The chemical problem here is covering a surface that mixes exposed strand backbone, which needs hydrogen-bond partners, with greasy side chains and scattered charges. The target is a response regulator receiver protein from Natrinema versiforme, possibly just one domain of it, and the binder is a 76-residue miniprotein.

Target: MYKRQGRTALEQLSESIDVVLLDRHMPDITGDRVLEEIRAAGYDCWVIMVTAVDPGLDIVELDLDDYVTKPVTRAQLTRIIENLRVQSRYGDGDRRELESLSNKMETLEDEHSVEELTETEGYQRLESELKDLSDSLLEDIDE

Starting binder: DEIVGARRIADNQMEIEFANGRPINILIAFPNPEERREILEAIRELLREELRDGRLSDDDRRILEFLLRFVEEMLQ

Backbone model:
């Protein structure tokens, strides 16, 4: 019985952890709840959900940075490696946030039709946030 | 974007080293050892398939071979 494995992940967190690979469905605590507790504790580590559960529109409200469905594809592996590289070179900042928003939007776009997404208030909010962040980065160049 | 090293820190923690950046520490919070194994096995098969590509550069082949060895070690 592998009870408490989700809570064990919470106990292992420290400022030295940059990335957490997190299963969404765990027997003692859901991955969604673990993510909530990570963020409530003030950790801003990069959280990647890795799970057999297809991403619903509910992930709009989760403070995750990437979502990977099992079985892992070549494209998903490539994206994960690139995100690690960006984090290694740039650390925290607007570029990291831009990648996080982009990953979430790609995850939704891979699983849902354009018509479904454009009618979803959460997705509209993500698009607006991405645009605002992109515009903000361009204005910083002008200064 | 070159991975130059990887180290196992614990059963569920690893460190990836990049040529032009700081090391990245990864915590693997899978609840079920069998599911962790299944993911690693899937990654292993993807790496093996990539390595069969005769068009890989020498540098790309070296990186993929390193990652494959690392994943195989984690599967032990």
């Amino acid at each position: 019985m592998y009870k408490r494995q989700g809570r064990t992940a919470l106990e292992q967190l420290s400022e030295s952890i940059d990335v957490v690979l997190l299963d969404r469905h765990m027997p003692d605590i859901t991955g969604d709840r673990v993510l909530e507790e990570i963020r409530a504790a003030g950790y801003d580590c990069w959280v990647i959900m890795v799970t057999a559960v297809d991403p619903g529109l509910d992930i709009v409200e989760l403070d995750l940075d990437d979502y990977v469905t099992k079985p892992v594809t070549r494209a998903q592996l490539t994206r994960i490696i690139e995100n690690l590289r960006v984090q290694s070179r740039y650390g925290d900042g607007d570029r990291r946030e831009l990648e996080s928003l982009s990953n979430k939007m790609e995850t939704l776009e891979d699983e849902h039709s354009v018509e479904e997404l454009t009618e979803t208030e959460g997705y509209q909010r993500l698009e607006s946030e991405l645009k605002d962040l992109s515009d903000s980065l361009l204005e910083d160049i002008d200064e | 974007d070159e991975i130059v090293g990887a180290r196992r820190i614990a059963d569920n923690q690893m460190e990836i080293e990049f040529a032009n950046g700081r090391p990245i520490n990864i915590l693997i919070a899978f609840p079920n050892p069998e599911e962790r194994r299944e993911i690693l096995e899937a990654i292993r098969e993807l790496l093996r398939e990539e390595l069969r590509d005769g068009r890989l550069s020498d540098d790309d082949r070296r990186i993929l071979e390193f990652l494959l060895r690392f994943v195989e070690e984690m599967l032990q």

The starting binder pairs its third strand with the target's Val19 and Leu21, while its first helix lies along the target's 70–74 stretch. All structures and outcomes here are computed predictions about the interface, not measurements. Each step makes several changes to the incumbent, the best binder so far, so individual explanations are inferences.

Scoring the first step, D1L with F18L and G21T, suggests poorer binding. Binder Phe18 covers the target's Leu84, Arg85 and Ser88, whereas leucine only grazes Ser88. Leu1 gains contact with target Arg85, but Thr21 finds no partner, and neighbouring Arg22 loses its hydrogen bonds to target Ser88. That helix face may need a broad ring. The starting design stays.

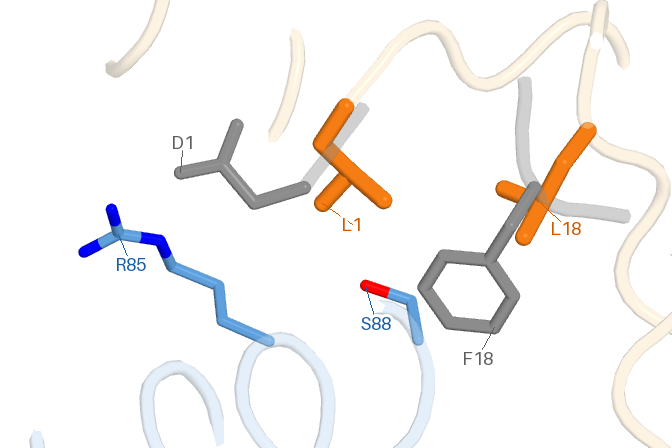
F18L and D1L near target Arg85 and Ser88, with the old binder laid onto the new pose (old side chains gray, new orange, target residues blue). Only one of the repeated predictions is pictured each time, with dashes for its possible hydrogen bonds; only those that persist from model to model count as bonds in the text.

The short version for R22Y plus A29Y: likely no change in binding. Tyr29, on the pairing strand, reaches the target's Thr8, Ala9 and Met26, which alanine cannot. Meanwhile, replacing Arg22 removes a salt bridge to target Asp18. The two effects may cancel, and neither change is kept.

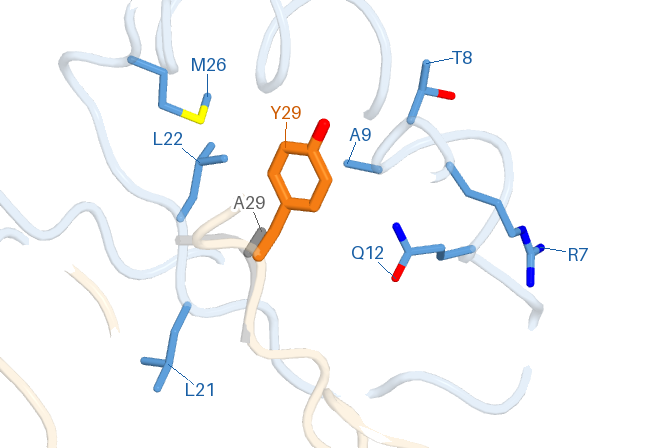
A29Y with target Thr8, Ala9, Leu22 and Met26.

Here's my read on E50I with I63M: probably a gain in affinity. Ile50, in the first helix, gives up glutamate's salt bridge to target Arg74 but still leans against it. In the second helix, flexible Met63 reaches the target's Ile81 and Arg85, where isoleucine had no steady contact. Added nonpolar contact plausibly outweighs an exposed ion pair. Both changes go forward.

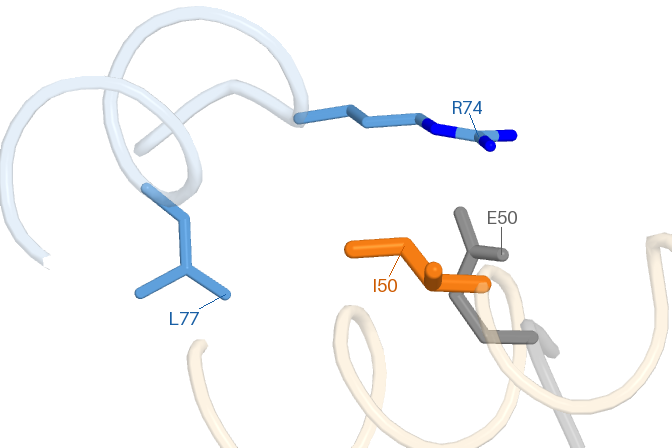
E50I beside target Arg74 and Leu77.

For the A29I, R36Q and L64Y variant, predicted binding strength grows substantially. Ile29 keeps the backbone hydrogen bonds and extends alanine's contact with target Leu22 to Ala9, Val20 and Met26. A branched hydrocarbon suits both a strand and that greasy pocket. Gln36 makes no steady contact and Tyr64 only brushes the target's Thr78 and Ile81, so Ile29 is my main suspect. This becomes the incumbent.

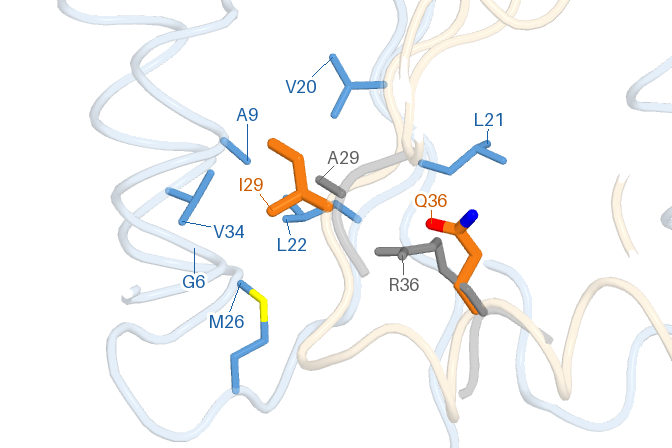
A29I and R36Q, with target Ala9, Val20, Leu22 and Met26.

Scoring Q13V, F30M and L67F suggests much poorer binding. Val13 retains contact with target Ile17. Met30, just past the pairing strand, trades the target's Leu22 and Val50 for Leu21, and Phe67 adds target Leu84 to Ile81. These contacts don't explain so large a drop, and the changes are discarded.

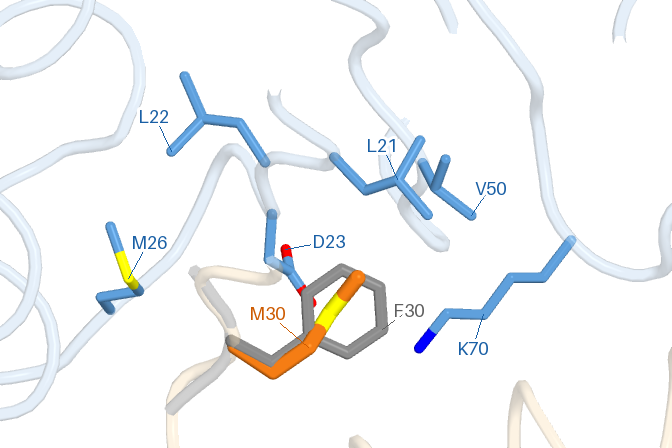
F30M among target Leu21, Leu22, Asp23 and Val50.

The short version for L27Q with M63L: likely much worse binding. Leu27, in the pairing strand, nestles against the target's Gln12, Leu13 and Ile17. Glutamine keeps only Ile17 of these, though it hydrogen-bonds to the backbone of target Ala9, probably poor compensation for putting an amide in a greasy spot. Leu63 also loosens the hold on target Ile81. The incumbent stands.

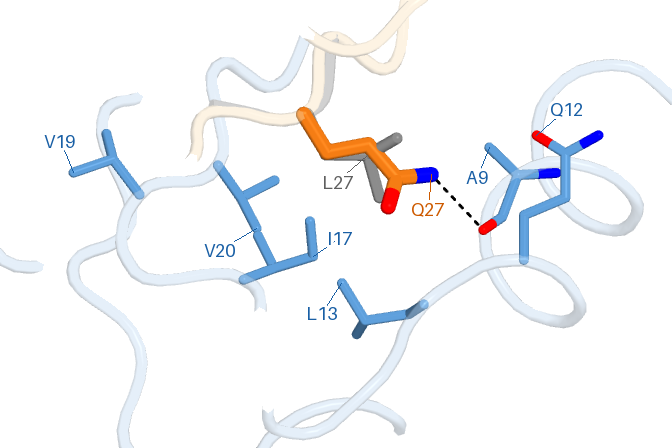
L27Q with target Ala9, Gln12, Leu13 and Ile17.

Here's my read on I24L, F30Y and L46N: probably a loss in affinity. Leu24 adds target Leu84, while Tyr30 gains a hydrogen bond to the backbone of target Val50 but leaves Leu22. In the first helix, Asn46 bonds to the backbone of target Val72 but drops leucine's contacts with Arg74 and Leu77. The new polar bonds may not repay the cost of shedding water. None is retained.

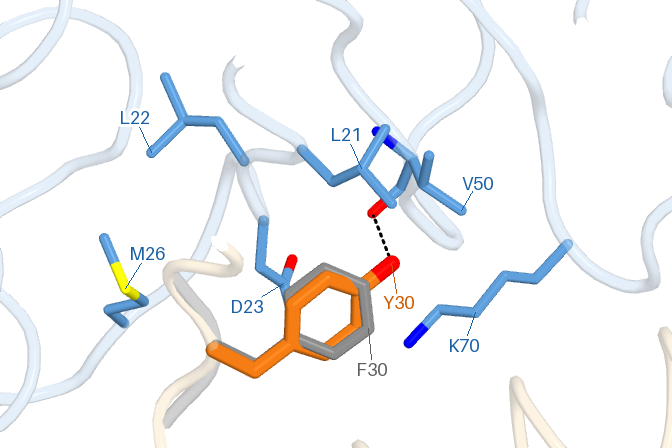
F30Y near target Leu22, Asp23 and Val50.

For the F18I, E35V and I43L variant, modelled binding strength shrinks. Val35 removes a negative charge near target Asp23, which ought to help, and Leu43 still meets target Leu77. Ile18, however, loses the ring's contact with target Arg85, echoing the leucine tried there. The incumbent holds.

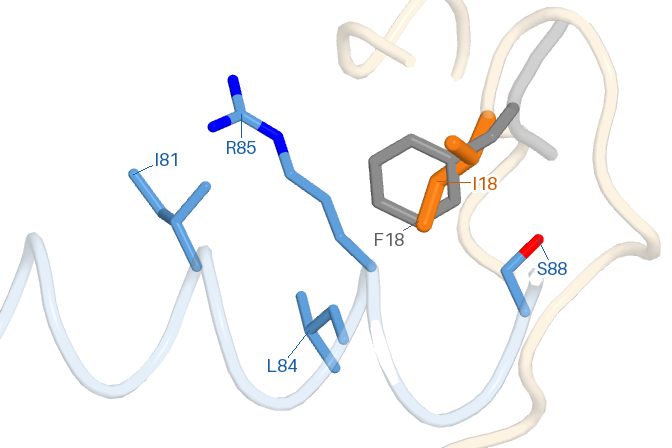
F18I facing target Leu84, Arg85 and Ser88.

Scoring D1N, L46Y and D60S suggests far poorer binding. Asn1 gains hydrogen bonds with target Arg85, which Ser60 no longer reaches. Tyr46 shifts from the target's Val72 and Thr73 toward Thr78 and Ile81, while binder Leu47 and Ile50 lose their contacts with target Leu77 and Arg74. I suspect the ring wedges the helix away. These are dropped.

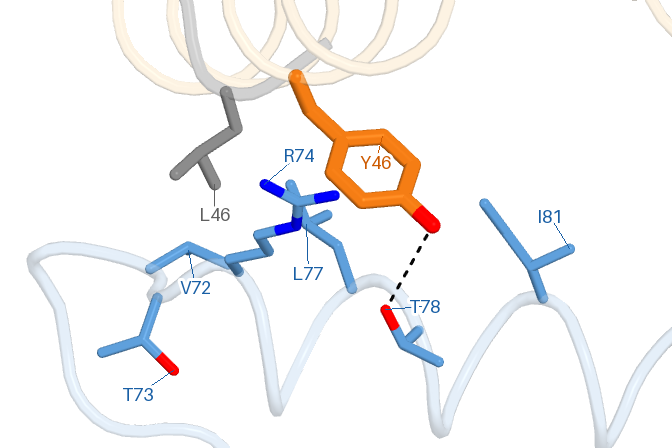
L46Y with target Val72, Thr73, Arg74, Leu77, Thr78 and Ile81.

The short version for F18Y, I29R and I39T: likely worse binding. Tyr18 preserves phenylalanine's contacts, and Thr39 adds a hydrogen bond to target Lys70. Arg29 loses the target's Ala9 and Val20 and brings a charge to a nonpolar pocket, making it the likeliest culprit. The incumbent remains.

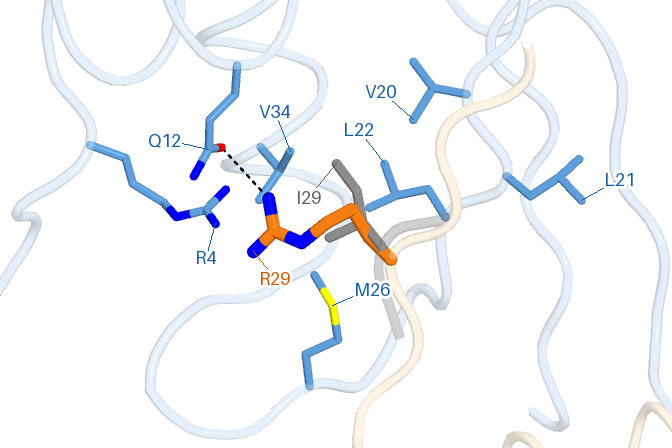
I29R near target Val20, Leu22 and Met26.

Here's my read on N32Q, D60G and L67Q: probably a large loss in affinity. Gln32 and Gly60 give up only faint contacts, but Gln67 abandons target Ile81. Glycine and a polar replacement for leucine could also unsettle the binder's second helix, perhaps explaining why binder Asp53 loses its salt bridge to target Arg74. Nothing carries forward.

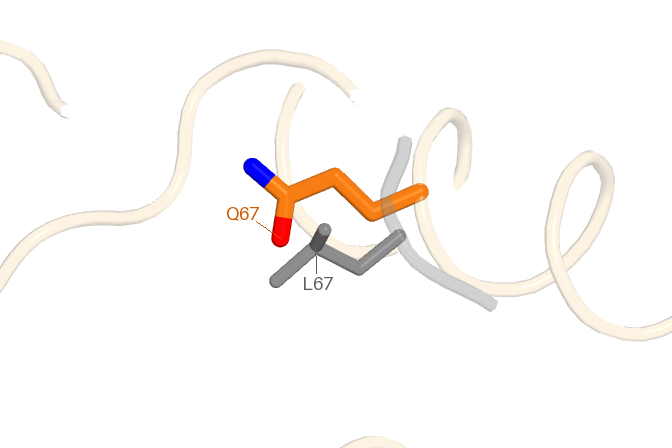
L67Q, with the old binder laid onto the new pose and no target residue close enough to draw.

For the F30M and N32S variant, expected binding strength grows. Met30 lets go of target Val50 but adds Leu21 while retaining Leu22 and Asp23; a flexible chain may fit here more easily than a ring. Ser32, like asparagine, merely skims target Gln5. The earlier drop with F30M therefore probably reflects its companion changes. This is the new incumbent.

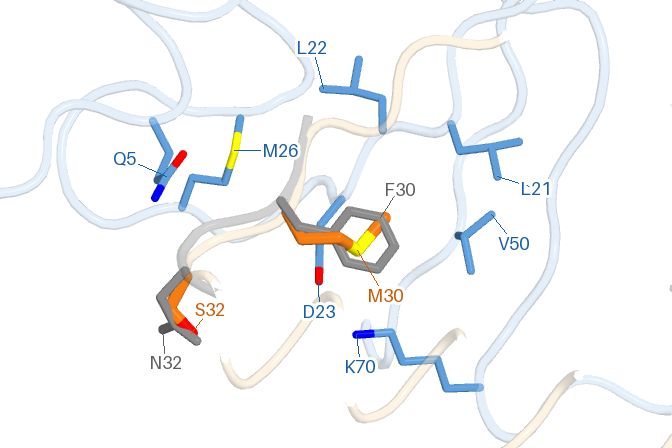
F30M and N32S with target Gln5, Leu21, Leu22 and Asp23.

Scoring E2Y, A19K and I24Y suggests roughly unchanged binding. Tyr2 settles against target Arg85, and Lys19 makes no steady contact. Tyr24 adds target Val19 and a hydrogen bond to the backbone of Gln87, but binder Arg22 and Ile26 lose contacts with target Ser88 and Leu84. It looks like an even trade, and the incumbent stays.

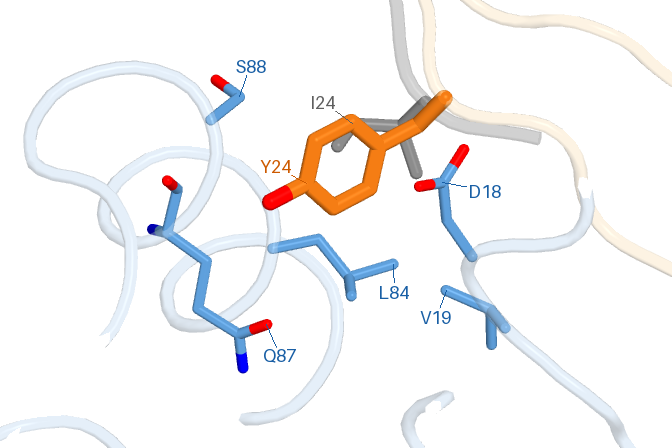
I24Y with target Asp18, Val19, Gln87 and Ser88.

The short version for N12Q with L46F: likely much worse binding. The longer amide at position 12 keeps its hydrogen bond to target Gln12. Phe46 loses target Val72, and binder Asp53 and Tyr64 lose contact with target Arg74 and Ile81. As with tyrosine, a ring here seems to disturb contacts elsewhere. Neither change is adopted.

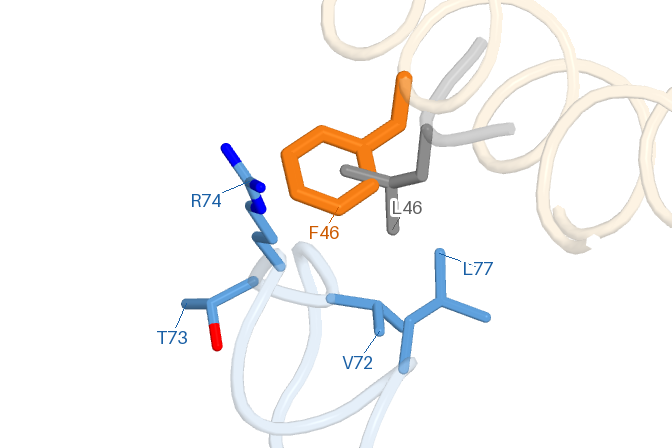
L46F beside target Val72, Thr73, Arg74 and Leu77.

Here's my read on E2T, I28L and L46A: probably a gain in affinity. Leu28, in the pairing strand, rests properly on target Leu21, which isoleucine only grazed. Ala46 keeps just the target's Thr73 and Leu77, but its small size may let the helix seat comfortably. Thr2 has no steady partner, and binder Met63 and Leu67 lose target Ile81, so more contact isn't the whole story. All three go forward.

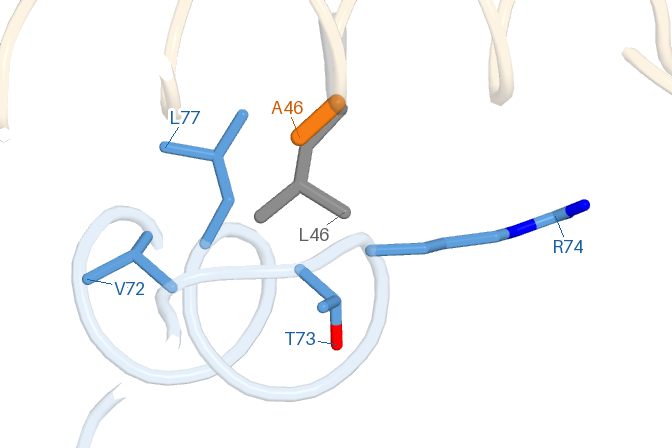
L46A with target Val72, Thr73, Arg74 and Leu77.

For the A10I, I24L and L28P variant, predicted binding strength shrinks sharply. Ile10 only brushes target Gln12, and Leu24 swaps the target's Val19 and Gln87 for Leu84. Pro28 nearly loses target Leu21, while binder Ile26 and Met30 lose target Leu84 and Leu22. Proline lacks a backbone NH and probably distorts the pairing strand. The incumbent is unchanged.

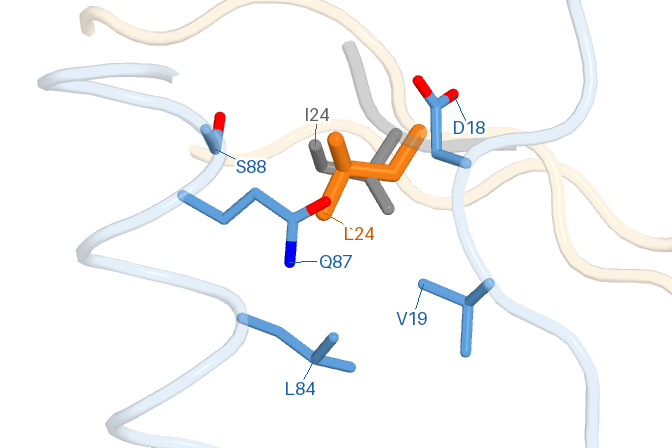
I24L near target Asp18, Val19, Leu84, Gln87 and Ser88.

The best design overall combines E2T, I28L, A29I, F30M, N32S, R36Q, L46A, E50I, I63M and L64Y. It is predicted to bind far better than the start, with a confidently modelled interface.

Final binder: DTIVGARRIADNQMEIEFANGRPINILLIMPSPEEQREILEAIREALREILRDGRLSDDDRRMYEFLLRFVEEMLQ

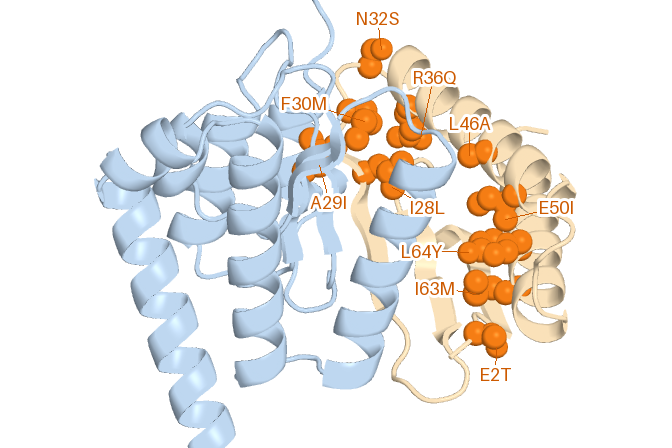
The final complex, with the target pale blue, the binder pale orange and side chains that differ from the start as orange spheres.

The predictions favor a binder whose strand pairs through positions 25, 27 and 29 with the target's backbone from Asp18 to Asp23. That strand wants aliphatic side chains: Ile24, Ile26, Leu27, Leu28 and Ile29, followed by flexible Met30. Around it, the models favor an aromatic ring at binder position 18 over target Leu84 and Arg85, Arg22 beside target Asp18, a small residue at 46, and nonpolar residues at 43, 47 and 50 along target Leu77 and Arg74. Bearing in mind that no change is tested alone, they argue against polar or charged side chains at binder positions 27, 29 and 67, rings at 46, and proline in the pairing strand.